The target was a transglycosylase SLT domain-containing protein from Actinomycetes, possibly a single domain of it. Its binding site spanned helices and loops, with many leucines and aromatic side chains and a few charged ones.

The target sequence was: MGWVYPPLLLKGLAFLVVPPDQMAAFTAIISRESSWNVFAVNPSSGAYGLAQALPAEKMSAEGVDWFFNPLTQLRWAYKYMNKRYGSPNAAWDFWQQHHWY

The binder was a nanobody, starting from this sequence: EVQLVESGGGLVQPGGSLRLSCAASGRTSGVNSNAWYRQAPGKGRELVAGITESDGTYYADSVKGRFTISRDNAKNTLYLQMNSLRPEDTAVYYCAALYIDPNLGSNLLELFKIYWGQGTLVTVSS

Modelled complex:
Amino acid sequence: MGWVYPPLLLKGLAFLVVPPDQMAAFTAIISRESSWNVFAVNPSSGAYGLAQALPAEKMSAEGVDWFFNPLTQLRWAYKYMNKRYGSPNAAWDFWQQHHWY
Amino acid sequence: EVQLVESGGGLVQPGGSLRLSCAASGRTSGVNSNAWYRQAPGKGRELVAGITESDGTYYADSVKGRFTISRDNAKNTLYLQMNSLRPEDTAVYYCAALYIDPNLGSNLLELFKIYWGQGTLVTVSS
Repeated sequence: MGWVYPPLLLKGLAFLVVPPDQMAAFTAIISRESSWNVFAVNPSSGAYGLAQALPAEKMSAEGVDWFFNPLTQLRWAYKYMNKRYGSPNAAWDFWQQHHWY
Repeated sequence: EVQLVESGGGLVQPGGSLRLSCAASGRTSGVNSNAWYRQAPGKGRELVAGITESDGTYYADSVKGRFTISRDNAKNTLYLQMNSLRPEDTAVYYCAALYIDPNLGSNLLELFKIYWGQGTLVTVSS
């Protein structure tokens, strides 16, 4: 664990990306998807990272360094939740009903 | 500071193999994860393969089954074994390293740094 990003740091980075009124929902989704592990891989689907992007390469729209960089992953996740659901709050409402997003 | 130097590039025929190496020097104890990237002429730089702190690996779909990333932490060296090479694999290949302070909280200014090598050219052509 000393070699991975601590979750408090990652939540601090999320605060730079996500508006305050969306933070609770955003962080709840990330906690469920990856437990704040930047390197999380679903072995069945290949979903990757903090938000379990599938395919992972879509995160390259936010930066080439998506493999390593939690800020790139967080920016992508926020934009994805906005595009797919309208907001992180809406994405979290969906997740609570379906247990996926 | 961490310095990365790639080697092993060259001209190879389609179907051939090459092994790239990336030697790391300097403050290597903070290196957490490594990756190989490539940039073909006229295109953006893209991830080819990554290896995490726990030795988990990731491969771009275009190289799965043909390329293998590995590293030897005792030698501070990252490898990319490239088999069944195709003309579309022609690119400059770059080594990248994520540096993280092993003692989190001791120096936040150096917590996240990505170091890049200068690249090695791989040309796959008849």

Residues were numbered sequentially along each chain, not by an antibody scheme. All structures and binding outcomes were computational predictions, and none was measured.

At the start, the nanobody's Ser33, Ala35, Ala96, Leu98 and Ile114 surrounded target Phe68, while its Leu47 and Tyr58 met target Trp66 and Phe67. CDR3, the third binding loop, also reached target Tyr5, Leu9 and Pro70. Each design was compared with its parent sequence, the best found up to that point.

The first design changed Leu111 to Asn and Ile114 to Val, both in CDR3, and it ranked lower. Leucine had rested against target Leu9, whereas the polar asparagine found no lasting partner. Valine still met target Asp65 and Phe68. The lost hydrophobic contact seemed the likelier cost, although the substitutions were not tested separately.

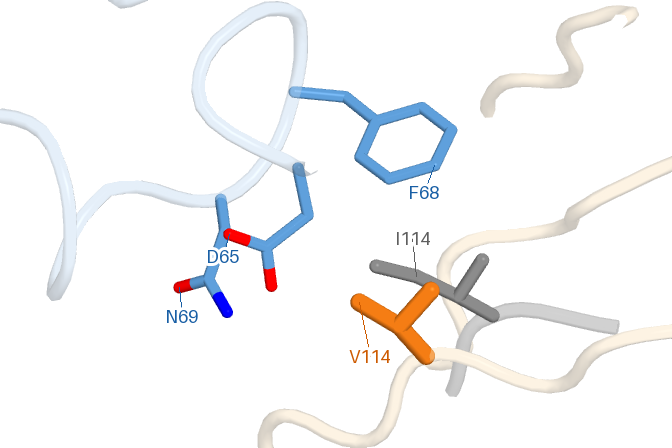
Ile114 to Val beside target Asp65, Phe68 and Asn69, with the old side chain gray, the new one orange and target residues blue. These views use one predicted model apiece and draw its polar contacts as dashes; only those that persist from model to model count as bonds in the text.

In CDR2, Thr52 to Met with Asp55 to Gly was predicted to be beneficial. Threonine had touched only target Phe39, while the longer, flexible methionine reached Phe67 too. Position 55 had no steady contact either way. The wider aromatic coverage may have outweighed the loss of a hydrogen bond from binder Tyr58 to target Glu57. Both substitutions entered the parent sequence.

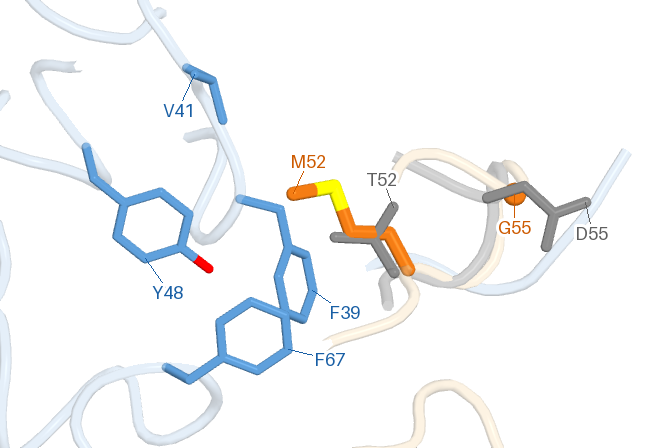
Thr52 to Met and Asp55 to Gly, with target Phe39 and Phe67.

Next came Asn32 to Trp in CDR1 and Glu53 to Asn in CDR2, which ranked lower. Asn32 had lain against target Trp3 and hydrogen-bonded to its backbone, and the bulky tryptophan kept neither interaction. Position 53 went from contacting target Gly2 to grazing Gly2 and Trp3. Binder Leu108 and Leu109 also lost contacts with target Gly12 and Leu16, respectively.

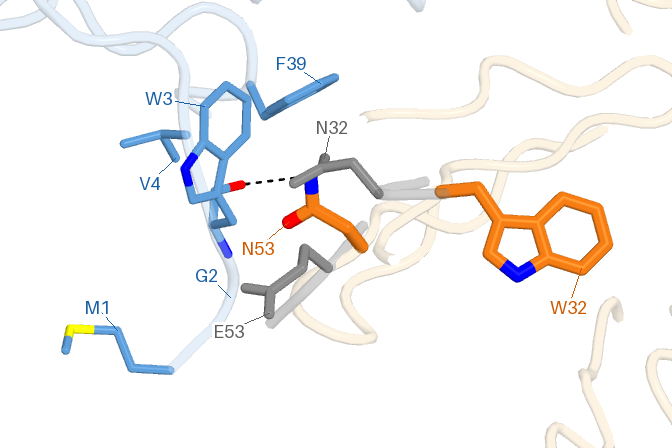
Asn32 to Trp and Glu53 to Asn, near target Gly2 and Trp3.

Returning Met52 to Thr while changing its CDR2 neighbor Glu53 to Arg was predicted to be deleterious. Threonine kept target Phe39 but gave up Phe67, and arginine lost the glutamate's contact with target Gly2. This fitted a role for methionine's reach, though the second substitution prevented a clean test.

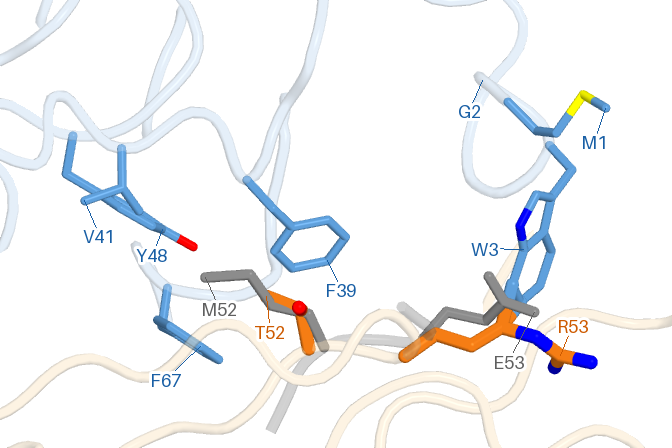
Met52 to Thr and Glu53 to Arg, with target Gly2, Phe39 and Phe67.

A design pairing Glu53 to Thr in CDR2 with Pro102 to Gln in CDR3 ranked lower. Glutamate had met target Gly2, and proline had sat against target Trp3. Their replacements only brushed target Met1 and Trp3, respectively, suggesting a looser fit around the target's N terminus.

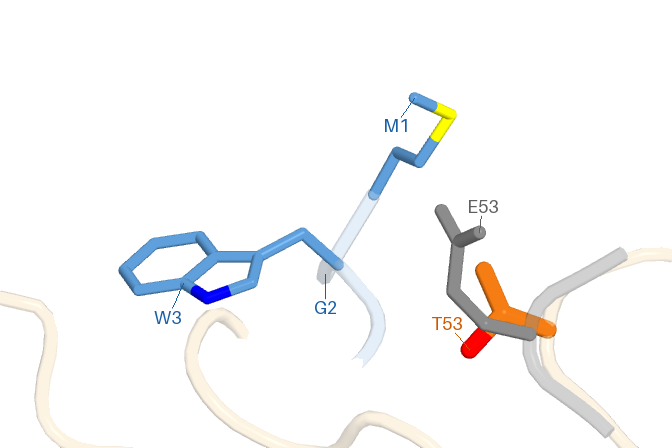
Glu53 to Thr, beside target Met1, Gly2 and Trp3.

With Asn34 to Met in CDR1 and Ile114 to Thr in CDR3, the design ranked higher. Threonine stayed against target Asp65 and Phe68, lost Asn69, and added a hydrogen bond to Asp65. Its hydroxyl and methyl groups plausibly suited a spot between a carboxylate and a ring. Position 34 only skimmed target Phe67 and Phe68 before and after, while binder Asn32 gained a hydrogen bond to target Tyr5. Neither substitution could be credited alone, and both were carried forward.

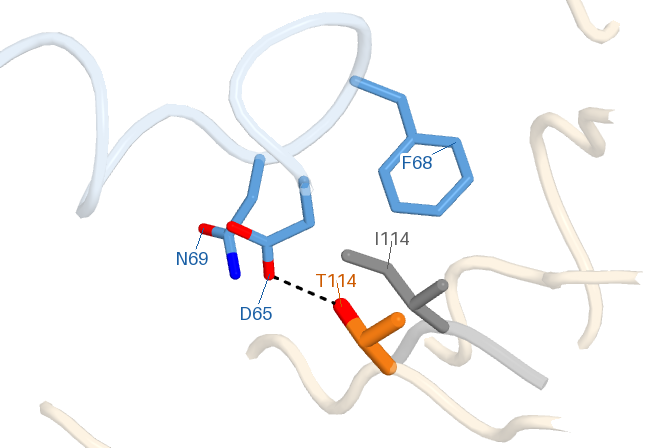
Ile114 to Thr, with target Asp65, Phe68 and Asn69.

Ser33 to Val in CDR1, together with Leu109 to Tyr in CDR3, was predicted to be strongly damaging. Valine added target Phe39 and Phe67 to serine's contact with Phe68, while tyrosine kept target Leu71 but lost Leu16. The hydrogen bonds from binder Asn32 and Thr114 disappeared, so the extra bulk may have shifted the fit.

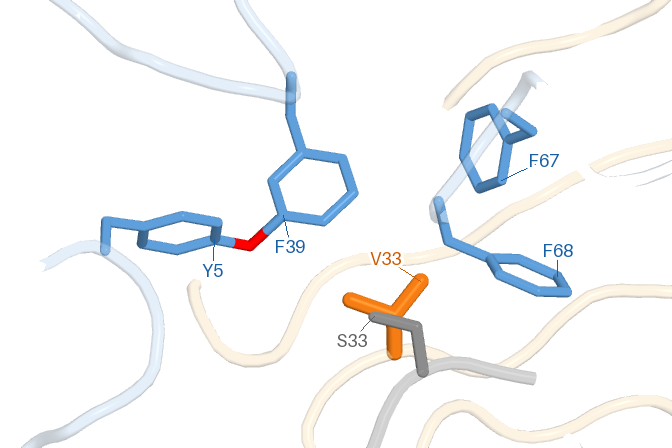
Ser33 to Val, among target Phe39, Phe67 and Phe68.

The next design changed Tyr58 to Thr in CDR2 and Phe112 to Tyr in CDR3, and it ranked far lower. Tyr58 had spanned target Tyr48, Trp66 and Phe67, but the short threonine reached only Phe67. Tyr112 kept the phenylalanine's partners, adding target Leu9 and a hydrogen bond to the backbone of target Val4. Those gains apparently could not offset losses at position 58 and elsewhere.

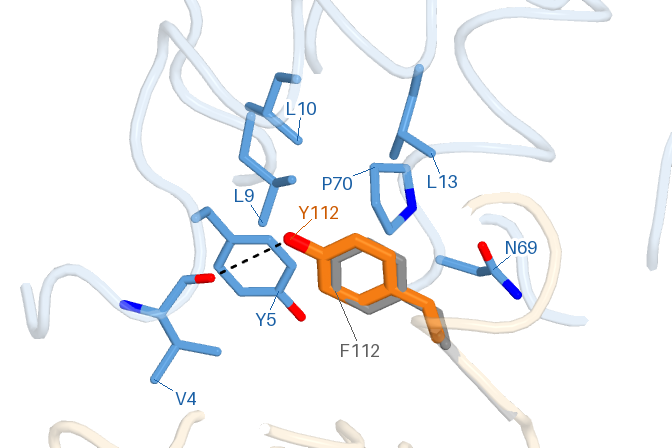
Phe112 to Tyr, with target Val4, Tyr5, Leu9, Leu13 and Pro70.

Changing Ala35 to Val in CDR1 and Leu111 to Ile in CDR3 was predicted to be highly deleterious. In the parent sequence, alanine touched target Phe68 and leucine touched target Leu9. The variant could not be placed reliably on the target, so its contacts offered no explanation. Crowding of Phe68 by the branched valine was one possibility.

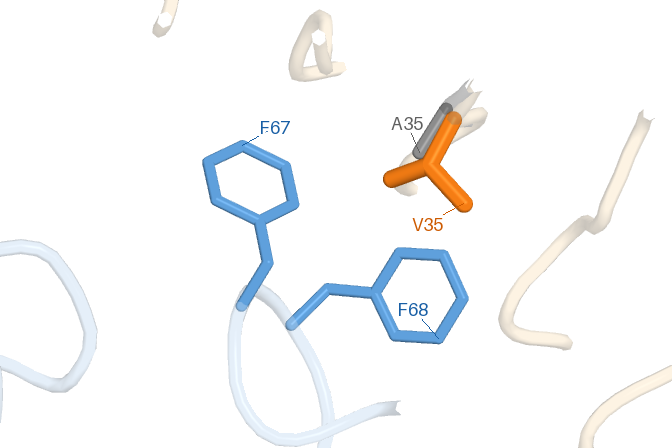
Ala35 to Val, overlaid on the parent's pose beside target Phe67 and Phe68.

Gly50 to Ala in CDR2 and Leu98 to Phe in CDR3 gave a design that ranked much lower. Alanine firmed up glycine's marginal contact with target Phe67. However, Leu98 had touched target Tyr5, Phe68 and Asn69, and the rigid ring retained only Phe68. Binder Asp61 also came close to target Glu57, possibly adding repulsion between like charges.

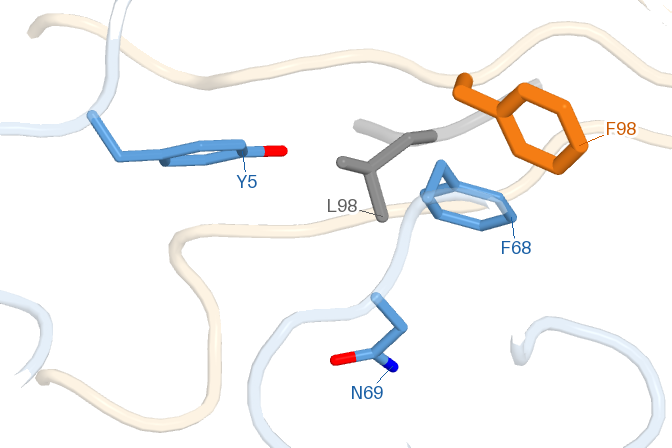
Leu98 to Phe, near target Tyr5, Phe68 and Asn69.

The combination of Gly50 to Lys in CDR2 and Leu111 to His in CDR3 was predicted to be severely damaging. No dependable arrangement of the complex emerged, leaving the cause uncertain. A long, charged lysine may have been hard to accommodate where glycine had just grazed target Phe67, and histidine offered target Leu9 a more polar partner than leucine.

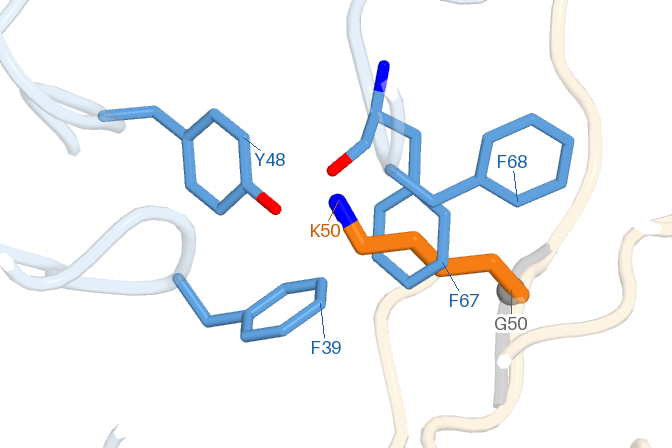
Gly50 to Lys, overlaid on the parent's pose among target Phe39, Tyr48, Phe67 and Phe68.

After Met34 to Val in CDR1 and Phe112 to Glu in CDR3, the design ranked far lower. Position 34 remained marginal to the interface. Phe112 had nestled against target Tyr5, Leu13 and Pro70, whereas glutamate made only glancing contacts with Tyr5, Asn69 and Pro70. A carboxylate was probably a poor match for this largely nonpolar patch.

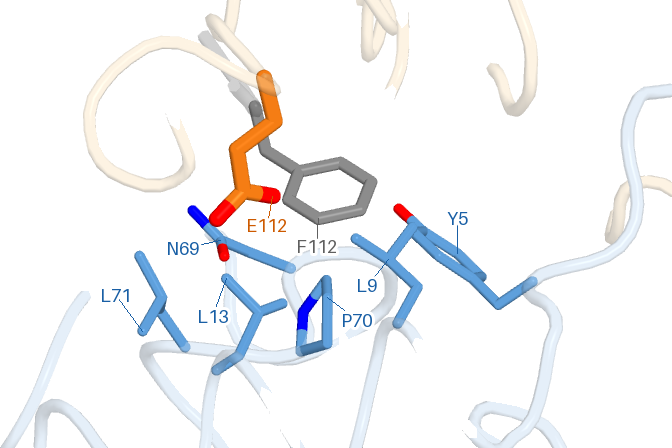
Phe112 to Glu, with target Tyr5, Leu13, Asn69 and Pro70.

Two CDR3 substitutions, Leu109 to Asp and Phe112 to Met, were predicted to be strongly deleterious together. Methionine preserved the ring's contacts and added target Leu9. Aspartate, however, lost the leucine's hold on target Leu16 and Leu71. That pointed toward position 109, where a short, charged side chain would be expected to prefer water to two leucines.

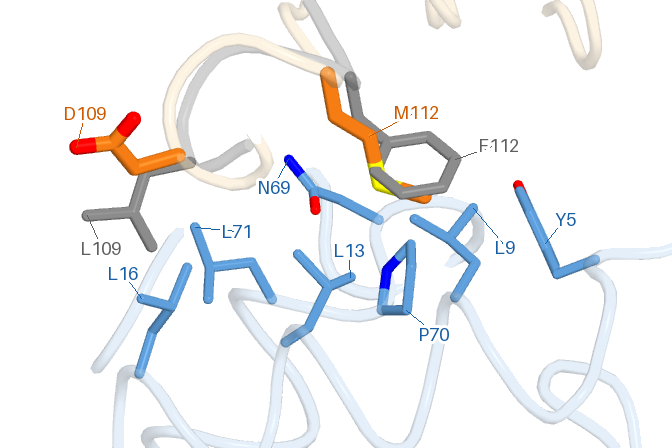
Leu109 to Asp and Phe112 to Met, with target Tyr5, Leu13, Leu16, Pro70 and Leu71.

Another design combined Tyr58 to Asn in CDR2 with Leu108 to Pro in CDR3 and ranked much lower. Of the tyrosine's three aromatic partners, asparagine kept only target Phe67. Leu108 had covered target Gly12, Leu13 and Leu16 along a helix, while proline met just Leu16. Either loss of coverage could have mattered, as could proline's restriction of the backbone.

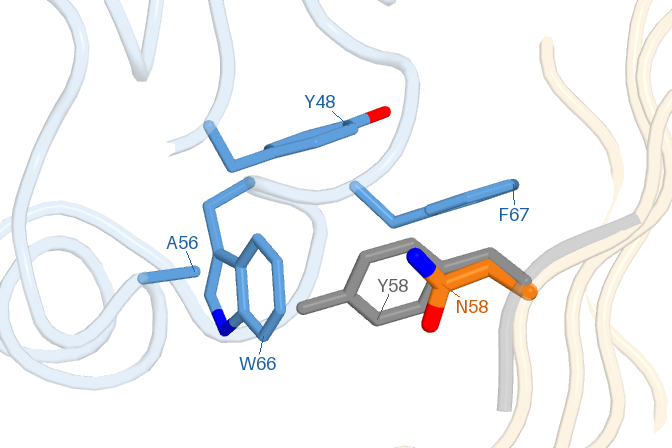
Tyr58 to Asn, beside target Tyr48, Trp66 and Phe67.

Tyr58 to His in CDR2, paired with Thr114 to Val in CDR3, was predicted to be very damaging. Histidine kept target Trp66 and Phe67 and hydrogen-bonded to target Glu57, but lost Tyr48. Valine, shaped like threonine but lacking its hydroxyl, retained target Phe68 and lost both the hydrogen bond and the contact with Asp65. The new polar interaction apparently did not compensate.

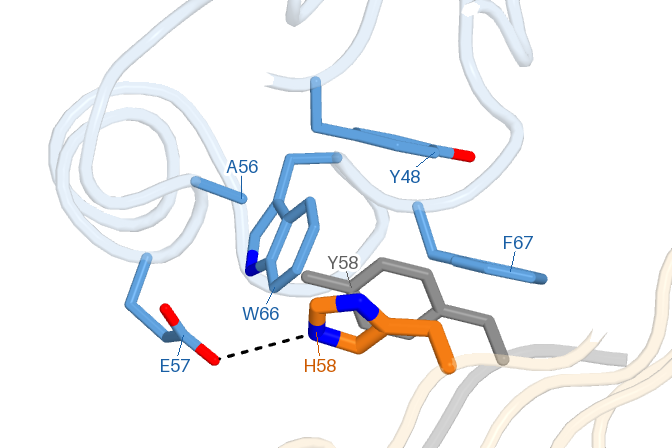
Tyr58 to His, with target Tyr48, Glu57, Trp66 and Phe67.

The design carrying Ser33 to Thr in CDR1 and Phe112 to Leu in CDR3 ranked far lower. Leucine held on to target Pro70 but no longer reached Tyr5 or Leu13. Threonine, like valine earlier at position 33, added target Phe39 and Phe67, and binder Asn32 again lost its hydrogen bond. Both a branched residue at 33 and a smaller one at 112 were plausible costs.

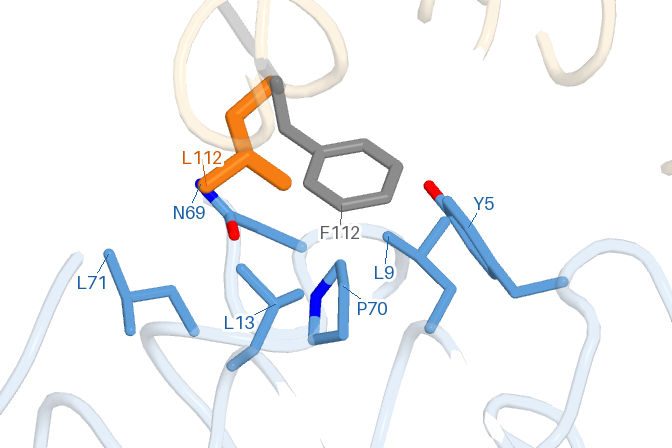
Phe112 to Leu, near target Tyr5, Leu13 and Pro70.

Val31 to Ile in CDR1 with Leu98 to Asn in CDR3 was predicted to be highly deleterious. Neither residue at 31 engaged the target steadily. Asn98 kept target Phe68 and hydrogen-bonded to Tyr5, but gave up leucine's packing against Tyr5 and Asn69. Binder Asn32 meanwhile lost its own bond to Tyr5, so the design seemed to trade one hydrogen bond for another while shedding nonpolar contact.

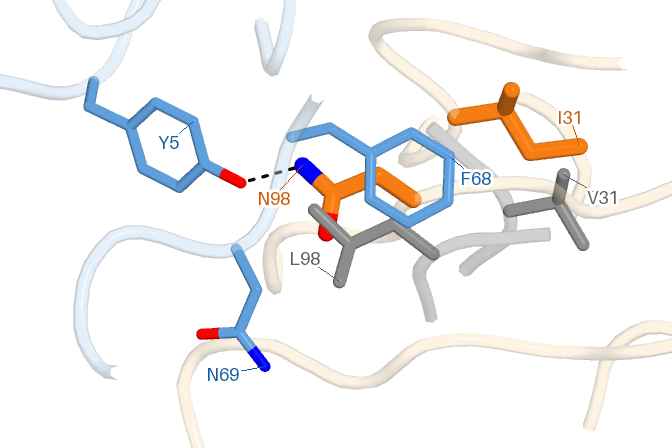
Val31 to Ile and Leu98 to Asn, with target Tyr5, Phe68 and Asn69.

Changing Tyr58 to Arg in CDR2 and Pro102 to Trp in CDR3 was predicted to be advantageous. Unlike threonine, asparagine and histidine, arginine maintained contact with target Tyr48, Trp66 and Phe67, probably because its long chain and flat, positive tip suited aromatic rings. Pro102 had no steady partner in this parent sequence, whereas tryptophan reached target Leu9. Either substitution could have supplied the gain, and both were kept.

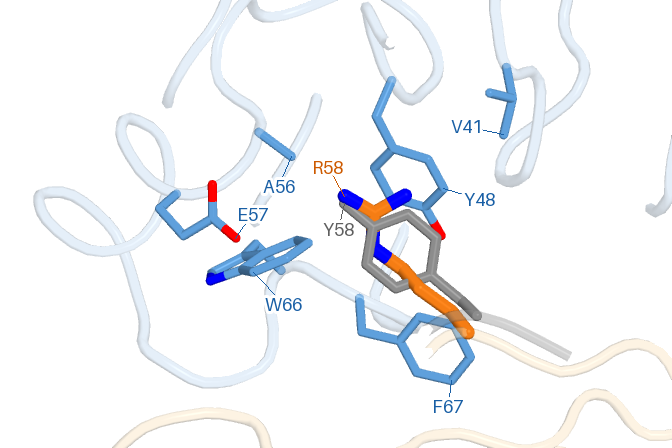
Tyr58 to Arg, among target Tyr48, Glu57, Trp66 and Phe67.

With Asn32 to Val in CDR1 and Leu108 to Val in CDR3, the design ranked far lower. Val32 touched target Tyr5 but could not supply asparagine's side-chain hydrogen bond. Val108 kept target Leu16 and lost Gly12 and Leu13, just as proline had, suggesting that leucine's length helped it span the helix.

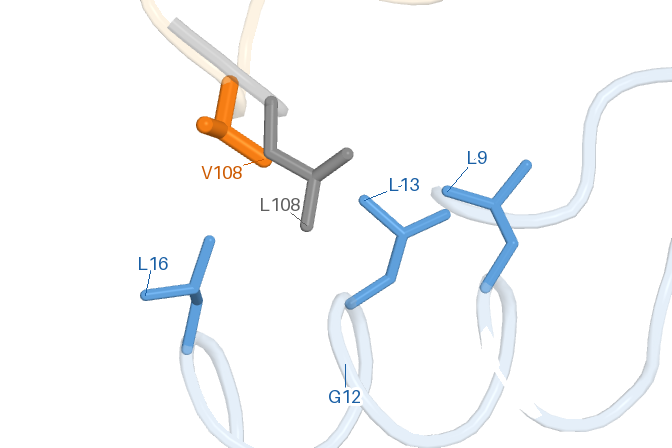
Leu108 to Val, beside target Gly12, Leu13 and Leu16.

The best design overall therefore carried Asn34 to Met, Thr52 to Met, Asp55 to Gly, Tyr58 to Arg, Pro102 to Trp and Ile114 to Thr. It ranked far higher than the starting nanobody, and its interface was predicted with confidence.

Its sequence was: EVQLVESGGGLVQPGGSLRLSCAASGRTSGVNSMAWYRQAPGKGRELVAGIMESGGTRYADSVKGRFTISRDNAKNTLYLQMNSLRPEDTAVYYCAALYIDWNLGSNLLELFKTYWGQGTLVTVSS

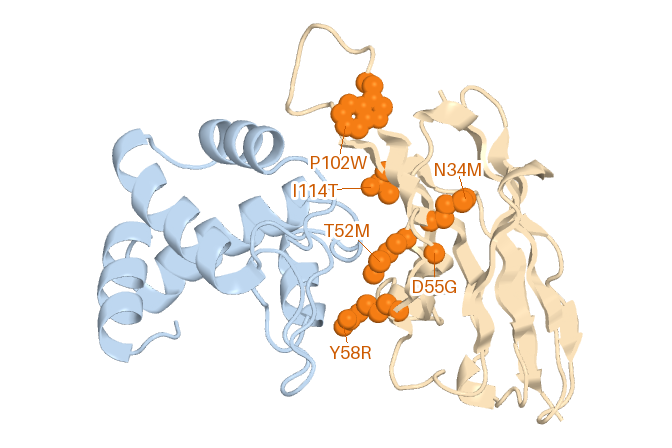
The whole final complex, with the target pale blue, the binder pale orange and side chains that differ from the start as orange spheres.

Because substitutions came in pairs, the lessons for individual positions remained inferences. Around target Phe68, the predictions favored small binder residues at 33, 35 and 96, leucine at 98, and a threonine at 114 that also hydrogen-bonded to target Asp65. Across the target's Phe39, Tyr48, Trp66 and Phe67, they favored side chains with reach, Met52 and Arg58, alongside Gly50. The binder's framework residues Tyr37, Leu47 and Trp116, never varied, covered target Val64, Trp66 and Phe67.

On the target's leucine-rich helices, the predictions favored large hydrophobic binder residues: Trp102, leucines at 108, 109 and 111, and Phe112. Target Tyr5 was best served by a hydrogen bond from binder Asn32, with Ile100 and Phe112 alongside. The changes they argued against were extra bulk at 33, 35 or 50, shorter side chains at 58 or 108, and polar or charged replacements for the leucines and phenylalanine that CDR3 laid against the target.